Ranking minibinder variants against a Nocardia anti-sigma factor

The target is an anti-sigma factor from Nocardia, or possibly one domain of it.

Target sequence: MGVRVPADHRHLTMLRGITETALLLAEFALDEVTDLQVAIDEVVTGLVDAAIDGSTIACDLTVDRGRVAVCVSGTAGTRDVIDRNGLGWHVIRTITGTPIANIGGFDIMSGGYPVSVEFVRETGDRSR

Starting binder sequence: NNITPIPEGLTEAEGFEFKLEALSKILGLSEETVLKKIEKEAKAGKLPKEAQKLFDAWVAKLAQ

Structure prediction before any mutation:
């Protein structure tokens, strides 16, 4: 289940509010909520920066007791949207452990490259 | 997957109402149950600043 926003920095405050509160109400510790929200922000900001005009960013959260799965997706103007050697990706890996990025081939219908980043976090994983 | 588009141009109180609906769907709980959880976190001083701001605006709207 999730939400979709225009790929525009002006709409990210509401998205951040929804994801942050969802994690808090899923009974993650405040430190864990803060870490996960940093990871989500890194992914979302990167996708918005690379997004095709008029596209949207979707953020899907699956919340179980003590576990959250996050999938952020959008349509990028280049294949180079995910820099696995960059600081942003390093932050995401440090917080989440094993993020998965998928970048598809050029999609003529959208005029861009479909992109998704997925990760899972369990309560207590940050101690490792 | 049920992905909900976020509306544009919402007041803070309307923003809280949209957020409540979205959280209900994400968490798989009724809006009433989610509201009770938000009220509990607010009373405990645990609500993040922006969430508290929206909740307070919504409460003020209801007082009218």
């Amino acid at each position: 289940m999730g939400v979709r926003v225009p790929a525009d920095h002006r709409h990210l405050t509401m998205l951040r509010g929804i994801t942050e509160t969802a994690l808090l109400l899923a009974e993650f510790a405040l430190d864990e909520v803060t870490d996960l929200q940093v990871a989500i922000d890194e992914v979302v900001t990167g996708l918005v920066d690379a997004a095709i005009d008029g596209s949207t960013i979707a953020c899907d959260l699956t919340v179980d007791r003590g576990r959250v799965a996050v999938c952020v997706s959008g349509t990028a103007g280049t294949r180079d949207v995910i820099d696995r050697n960059g600081l942003g990706w390093h932050v995401i890996r440090t917080i989440t452990g094993t993020p998965i990025a998928n970048i598809g081939g050029f999609d003529i219908m959208s005029g861009g490259y479909p992109v998704s980043v997925e990760f899972v976090r369990e309560t207590g994983d940050r101690s490792r | 997957n049920n992905i909900t588009p976020i509306p544009e141009g919402l007041t803070e109180a309307e923003g809280f109402e949209f957020k409540l609906e979205a959280l209900s769907k994400i968490l798989g709980l009724s809006e009433e149950t989610v509201l009770k959880k938000i009220e509990k976190e607010a009373k405990a001083g645990k609500l993040p600043k922006e969430a508290q701001k929206l909740f307070d605006a919504w409460v003020a709207k209801l007082a009218q």

All structures and binding outcomes here are computed predictions, and none comes from an experiment.

Round 1. The binder's Asn1 hydrogen-bonds to target Asp60, while its Leu62, in helix 3, makes no lasting contact. What does N1S+L62K do?

Prediction: The variant scores far below the start, which remains the parent sequence. It cannot be placed reliably on the target, so contacts offer no explanation.

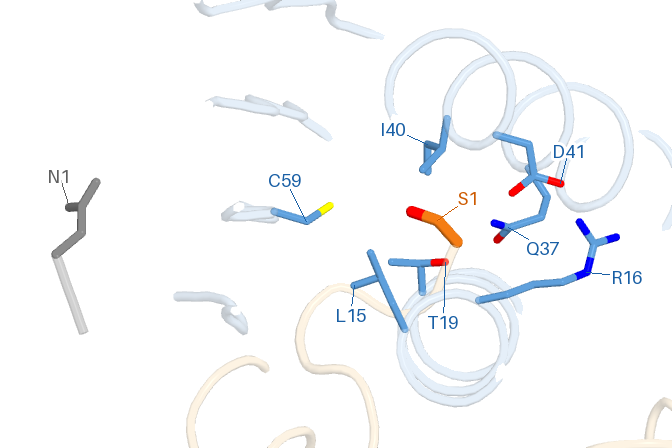
N1S overlaid on the parent's pose near target Arg16, Gln37 and Asp41, with the old side chain gray, the new one orange and target residues blue. In every panel, a dashed line is a polar contact in that particular model; only those that persist from model to model count as bonds in the text.

Round 2. In binder helix 1, Ala22 rests on target Ile18, and the binder's loop residue Lys46 grazes target Leu24. How does A22V+K46R fare?

Prediction: Predicted affinity rises sharply, and this becomes the parent sequence. Val22 meets target Met1, Val3 and Ile18, and binder Leu27 gains target Ala26, while Arg46 remains peripheral. Valine plausibly fills a hydrophobic gap, though neither substitution is tested alone.

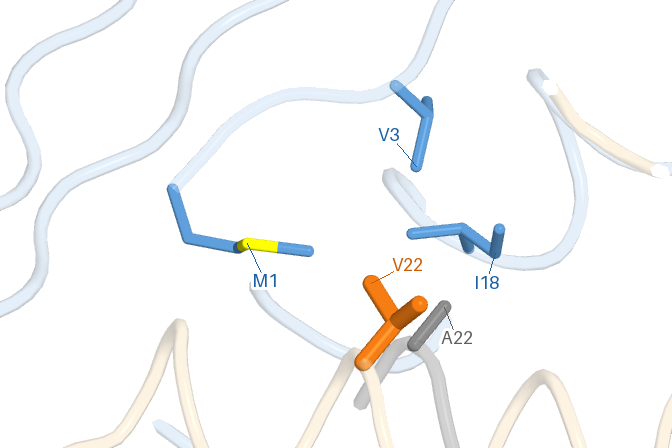
A22V with target Met1, Val3 and Ile18.

Round 3. In a binder loop, Ile6 contacts target Val3, Val5, Met14 and Leu15, and Glu8 hydrogen-bonds to target His11. What follows from I6L+E8D?

Prediction: This is a much poorer predicted binder. Leu6 keeps the backbone bond to target Arg4 but trades target Val3 and Leu15 for His11, which Asp8 hardly reaches. Altered branching and a shorter acid may both loosen the fit.

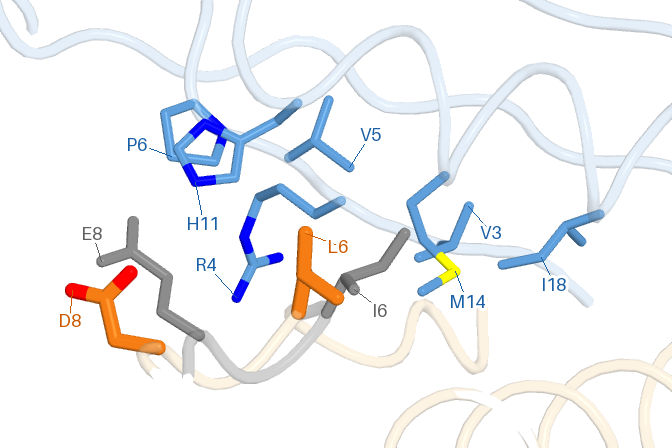
I6L+E8D with target Val3, Val5, His11 and Met14.

Round 4. Binder Phe18, in helix 1, brushes target Ile18, and Leu54, in binder helix 3, lies against target Met14. How does F18A+L54Q compare?

Prediction: The pair is predicted to be very harmful. Both new residues only skim target Met14, and binder Lys19 loses target Thr21. Removing hydrophobic bulk may unsettle the helices.

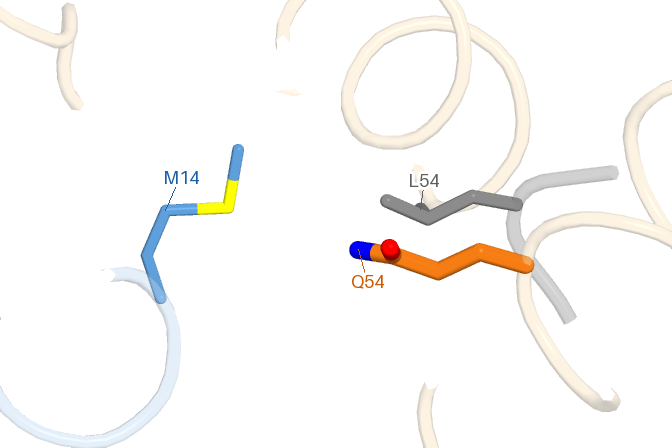
L54Q beside target Met14.

Round 5. Binder Ile6 occupies the patch around target Val5 and Met14, while Lys37, in binder helix 2, leans on target Leu25. What about I6V+K37A?

Prediction: Predicted affinity falls steeply. Both side chains shrink, but without a dependable model of the complex, the loss cannot be traced to either.

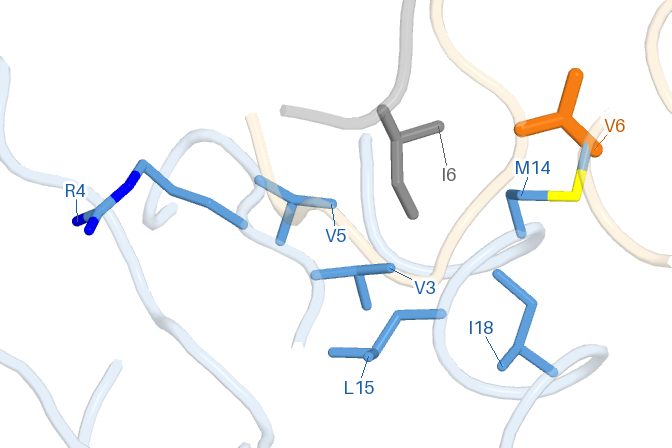
I6V overlaid on the parent's pose, with target Val3, Val5, Met14 and Leu15.

Round 6. Pro5, on the binder's strand, grazes target Arg4, and Leu27, in its first helix, contacts target Leu25, Ala26 and Val63. Where does P5L+L27F rank?

Prediction: It scores below the parent sequence. Leu5 reaches target Pro6 and Phe27 adds target Ala22, but contacts elsewhere with target Met1, Met14 and Leu25 are lost. The larger side chains may displace their neighbors.

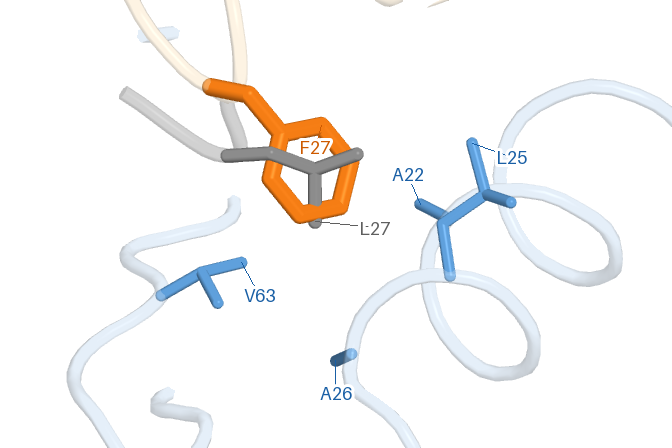
L27F with target Ala22, Leu25, Ala26 and Val63.

Round 7. On the binder's strand, Asn2 touches target Met1 and pairs with the backbone of target Gly2, while Pro5 sits near target Arg4. What does N2L+P5E do?

Prediction: It is predicted to diminish binding greatly. Glu5 settles against target Arg4, but Leu2 keeps only the backbone bond, and the binder's helices lose contacts with target Thr21 and Met14. These losses may outweigh the gain.

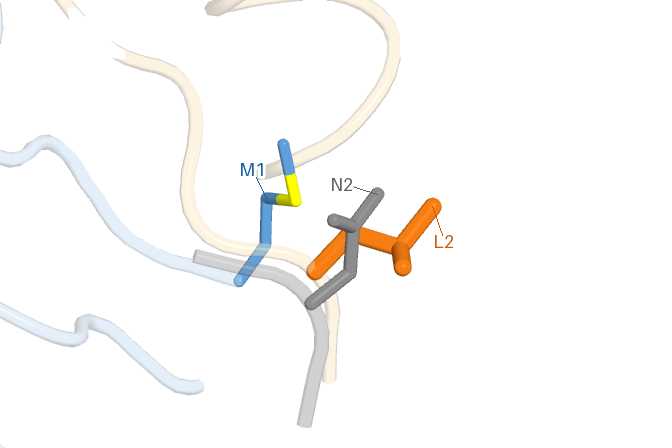
N2L beside target Met1.

Round 8. The binder's Ile26 (helix 1) and Glu41 (helix 2) rest on target Met1 and Leu24, respectively. How does I26L+E41S fare?

Prediction: The result is a far poorer predicted binder. No trustworthy arrangement emerges, leaving the cause open.

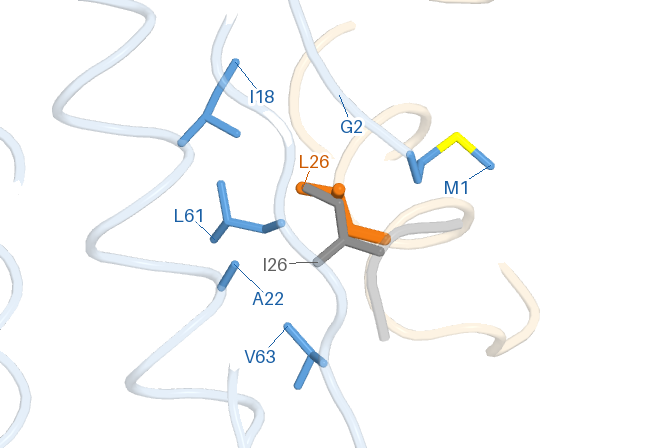
I26L with target Met1, Ala22, Leu61 and Val63.

Round 9. In binder helix 1, Gly15 scarcely meets target Met14, and Leu23 lies against target Thr21 and Ala22. What happens with G15Y+L23E?

Prediction: Predicted affinity falls a long way. The binder sits differently, with Tyr15 on target Val91 and Glu23 in a salt bridge with target Arg16. The original site probably accommodates the added bulk or charge poorly.

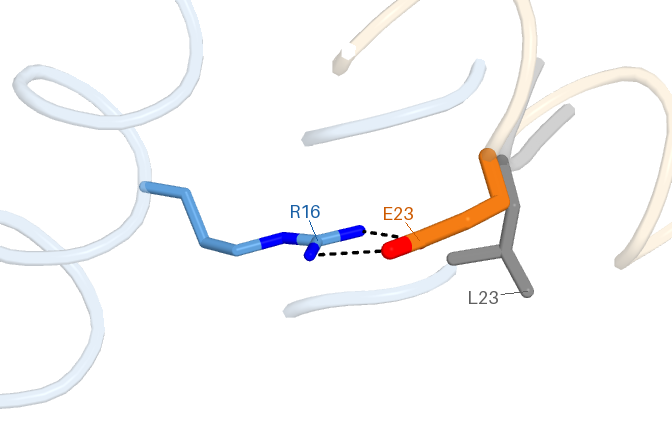
L23E with target Arg16, the parent overlaid on the variant's pose.

Round 10. Binder Leu27 covers target Leu25, Ala26 and Val63, and the binder's loop residue Leu47 brushes target Leu24. What comes of L27Y+L47I?

Prediction: This variant scores far below the parent sequence. The binder shifts, with Tyr27 hydrogen-bonding to the backbone of target Leu24 and Phe28, and Ile47 touching target Leu25. Together with round 6, this suggests that aromatic rings fit position 27 poorly.

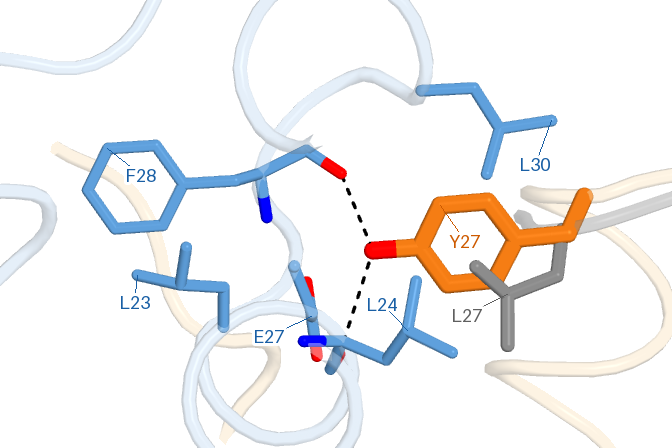
L27Y with target Leu24, Phe28 and Leu30, the parent overlaid on the variant's pose.

Round 11. Binder Pro5 lightly touches target Arg4, and binder Ile26 contacts target Met1. How does P5D+I26L compare?

Prediction: The pair is predicted to be harmful. Asp5 forms a salt bridge with target Arg4 and Leu26 adds target Leu61, yet other binder residues lose contacts with target Met1, Val5 and Ile18. Charge pairing apparently cannot repay the lost packing.

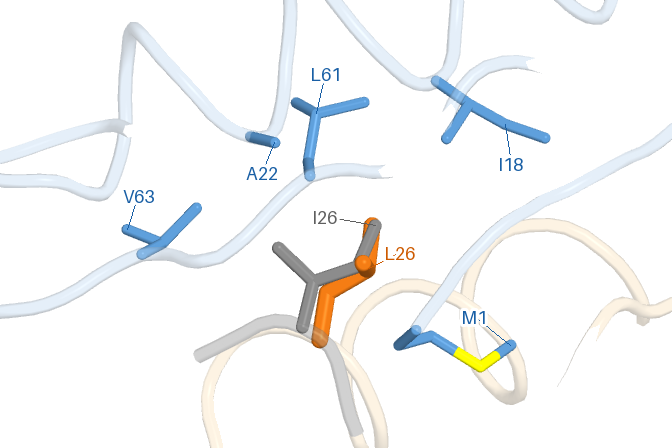
I26L with target Met1 and Leu61.

Round 12. In the parent sequence, Asn1 now has no steady partner, while Ile26 rests on target Met1. What does N1R+I26L do?

Prediction: Predicted affinity falls sharply, and the binder's placement is uncertain. I26L has now lost with three different partners, suggesting that isoleucine's shape matters, though the substitution is never isolated.

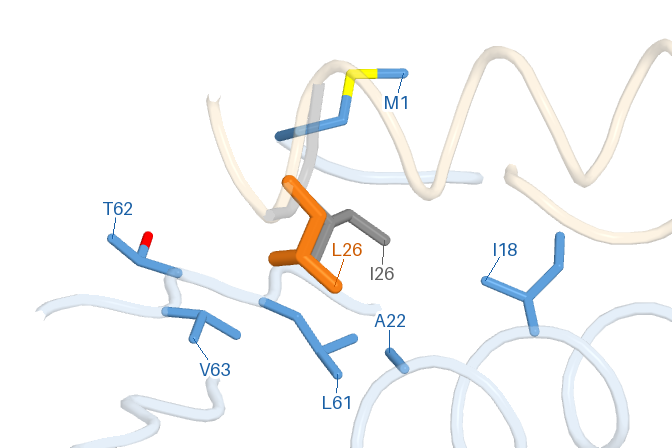
I26L overlaid on the parent's pose, with target Met1, Leu61 and Val63.

Round 13. Binder Asn2 lies along target Met1 and Gly2, and binder Val22 nestles among target Met1, Val3 and Ile18. Where does N2I+V22K rank?

Prediction: It scores far below the parent sequence, with no reliable fit to inspect. Burying lysine's charge among hydrophobic residues is one plausible cost.

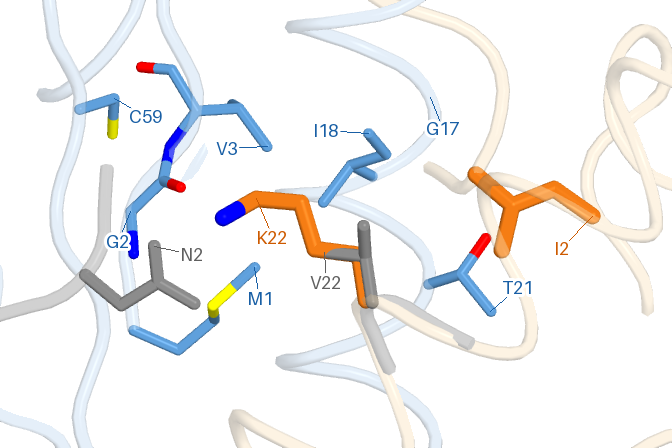
N2I+V22K overlaid on the parent's pose, with target Met1, Gly2, Val3 and Ile18.

Round 14. Binder Asn1 lacks a lasting contact, whereas binder Ile6 touches target Val3, Val5, Met14 and Leu15. What follows from N1S+I6V?

Prediction: The pair is predicted to boost binding and joins the parent sequence. Ser1 grazes target Met1 and Asp60, and Val6 gives up only target Leu15. Binder Phe18 gains target Val3, though binder Leu54 leaves target Met14. Valine may preserve isoleucine's branched fit while making room nearby. This points to L62K and K37A as the likelier liabilities in rounds 1 and 5, although the backgrounds differ.

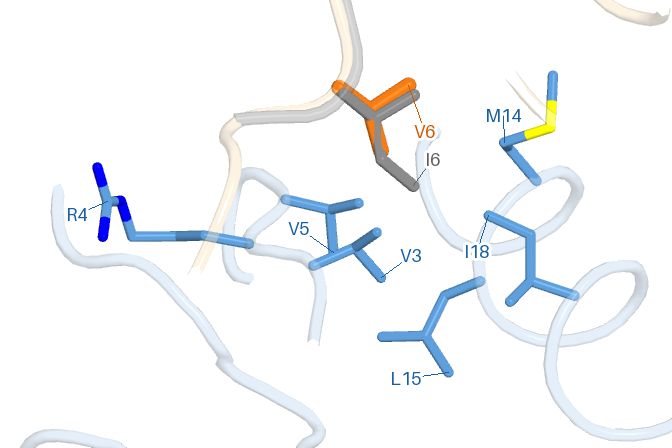
I6V with target Val3, Arg4, Val5 and Met14.

Round 15. Binder Asn2 pairs with the backbone of target Gly2, and binder Val22 contacts target Met1, Val3 and Ile18. How does N2F+V22Y fare?

Prediction: It is a much poorer predicted binder, with no convincing placement. Tyrosine may overfill the space that valine occupies, but Phe2 could also contribute.

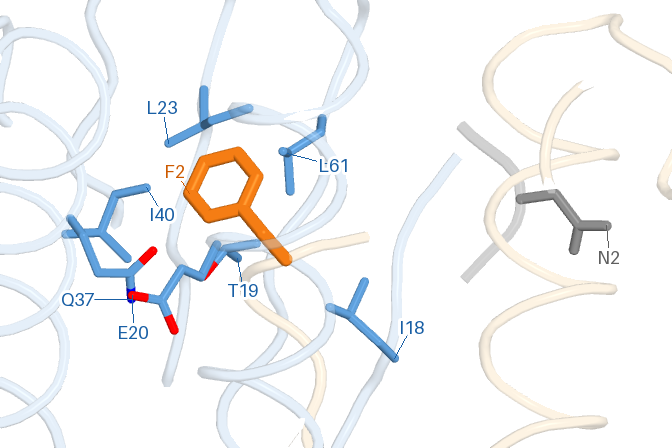
N2F overlaid on the parent's pose, near target Thr19, Leu23 and Ile40.

Round 16. Ile3, on the binder's strand, touches target Gly2, Val3, Arg4 and Asp60, while Asp56, in binder helix 3, has no steady target partner. What about I3F+D56E?

Prediction: Predicted affinity falls. Phe3 adds target Ala58 and Cys59 and Glu56 stays unengaged, but binder Asn2 loses its backbone bond, and binder Val6 and Phe18 leave target Val3. The ring may pry the paired strands apart.

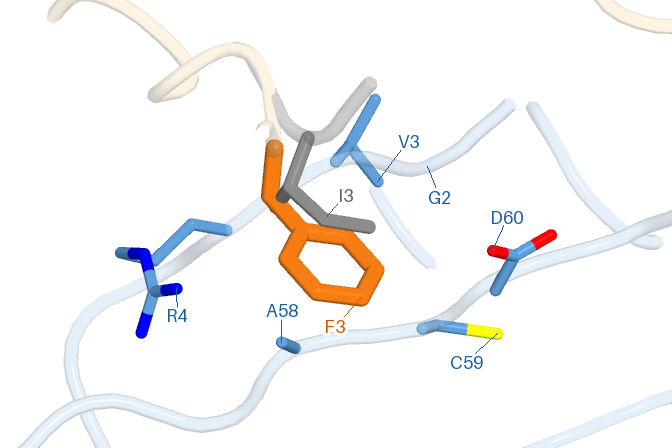
I3F with target Gly2, Arg4, Ala58, Cys59 and Asp60.

Round 17. Lys19, in binder helix 1, contacts target Ile18 and hydrogen-bonds to target Thr21, while Ile38, in binder helix 2, skims target Leu25. What does K19M+I38Y do?

Prediction: The pair is predicted to be helpful and is kept. Met19 lies on target Gly17 and Ile18, and Tyr38 covers target Thr21. Binder Ile26, Ala51 and Leu54 gain target Ala22, Thr21 and Met14, respectively. Broader nonpolar packing probably outweighs the lost hydrogen bond, though the credit cannot be divided.

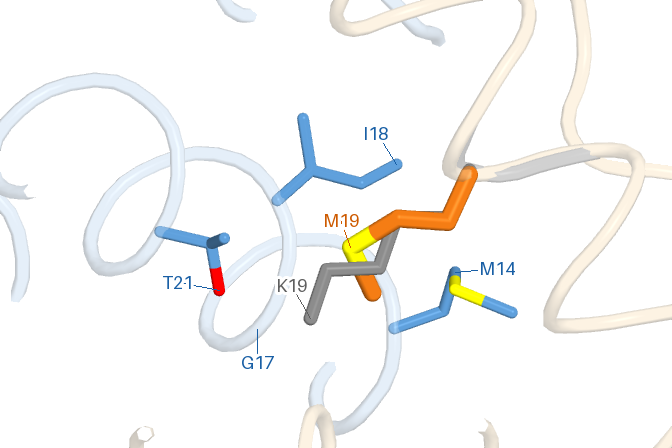
K19M with target Met14, Gly17, Ile18 and Thr21.

The best design overall carries N1S+I6V+K19M+A22V+I38Y+K46R. It is a far better predicted binder than the start, and its interface is modelled with confidence.

Final sequence: SNITPVPEGLTEAEGFEFMLEVLSKILGLSEETVLKKYEKEAKAGRLPKEAQKLFDAWVAKLAQ

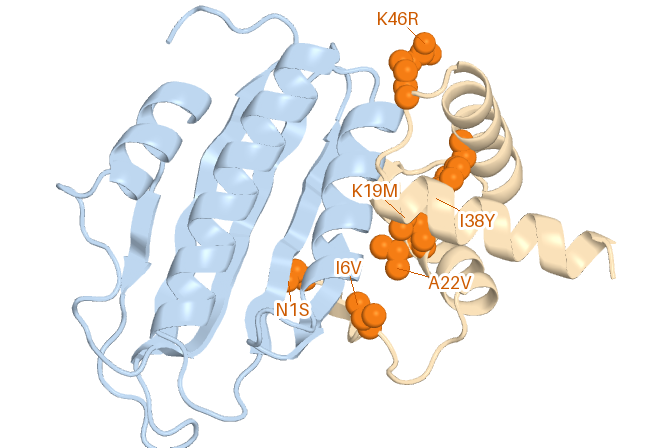
The final complex, with the target pale blue, the binder pale orange and side chains that differ from the start as orange spheres.

The predictions favor a binder whose Asn2, Thr4 and Val6 pair through their backbones with target Gly2 and Arg4. Along this stretch they prefer asparagine at position 2, isoleucine at 3 and a beta-branched side chain at 6.

Beside it, they favor a hydrophobic helix face of Phe18, Met19, Val22, Leu23, Ile26 and Leu27, covering target Met1, Val3, Ile18, Thr21, Ala22 and Leu25. Binder Tyr38 and Leu54 extend that cover over target Thr21 and Met14, while binder Lys37 offers a long side chain to target Leu25 and a positive charge to target Glu27.

Since the substitutions all come in pairs, the cautions are inferences: avoid aromatic rings at binder positions 3, 22 and 27, charge at 22 and 23, leucine at 6 and 26, and loss of hydrophobic bulk at 18 and 54. The predictions favor keeping the strand pairing and hydrophobic packing intact over adding a contact at their expense.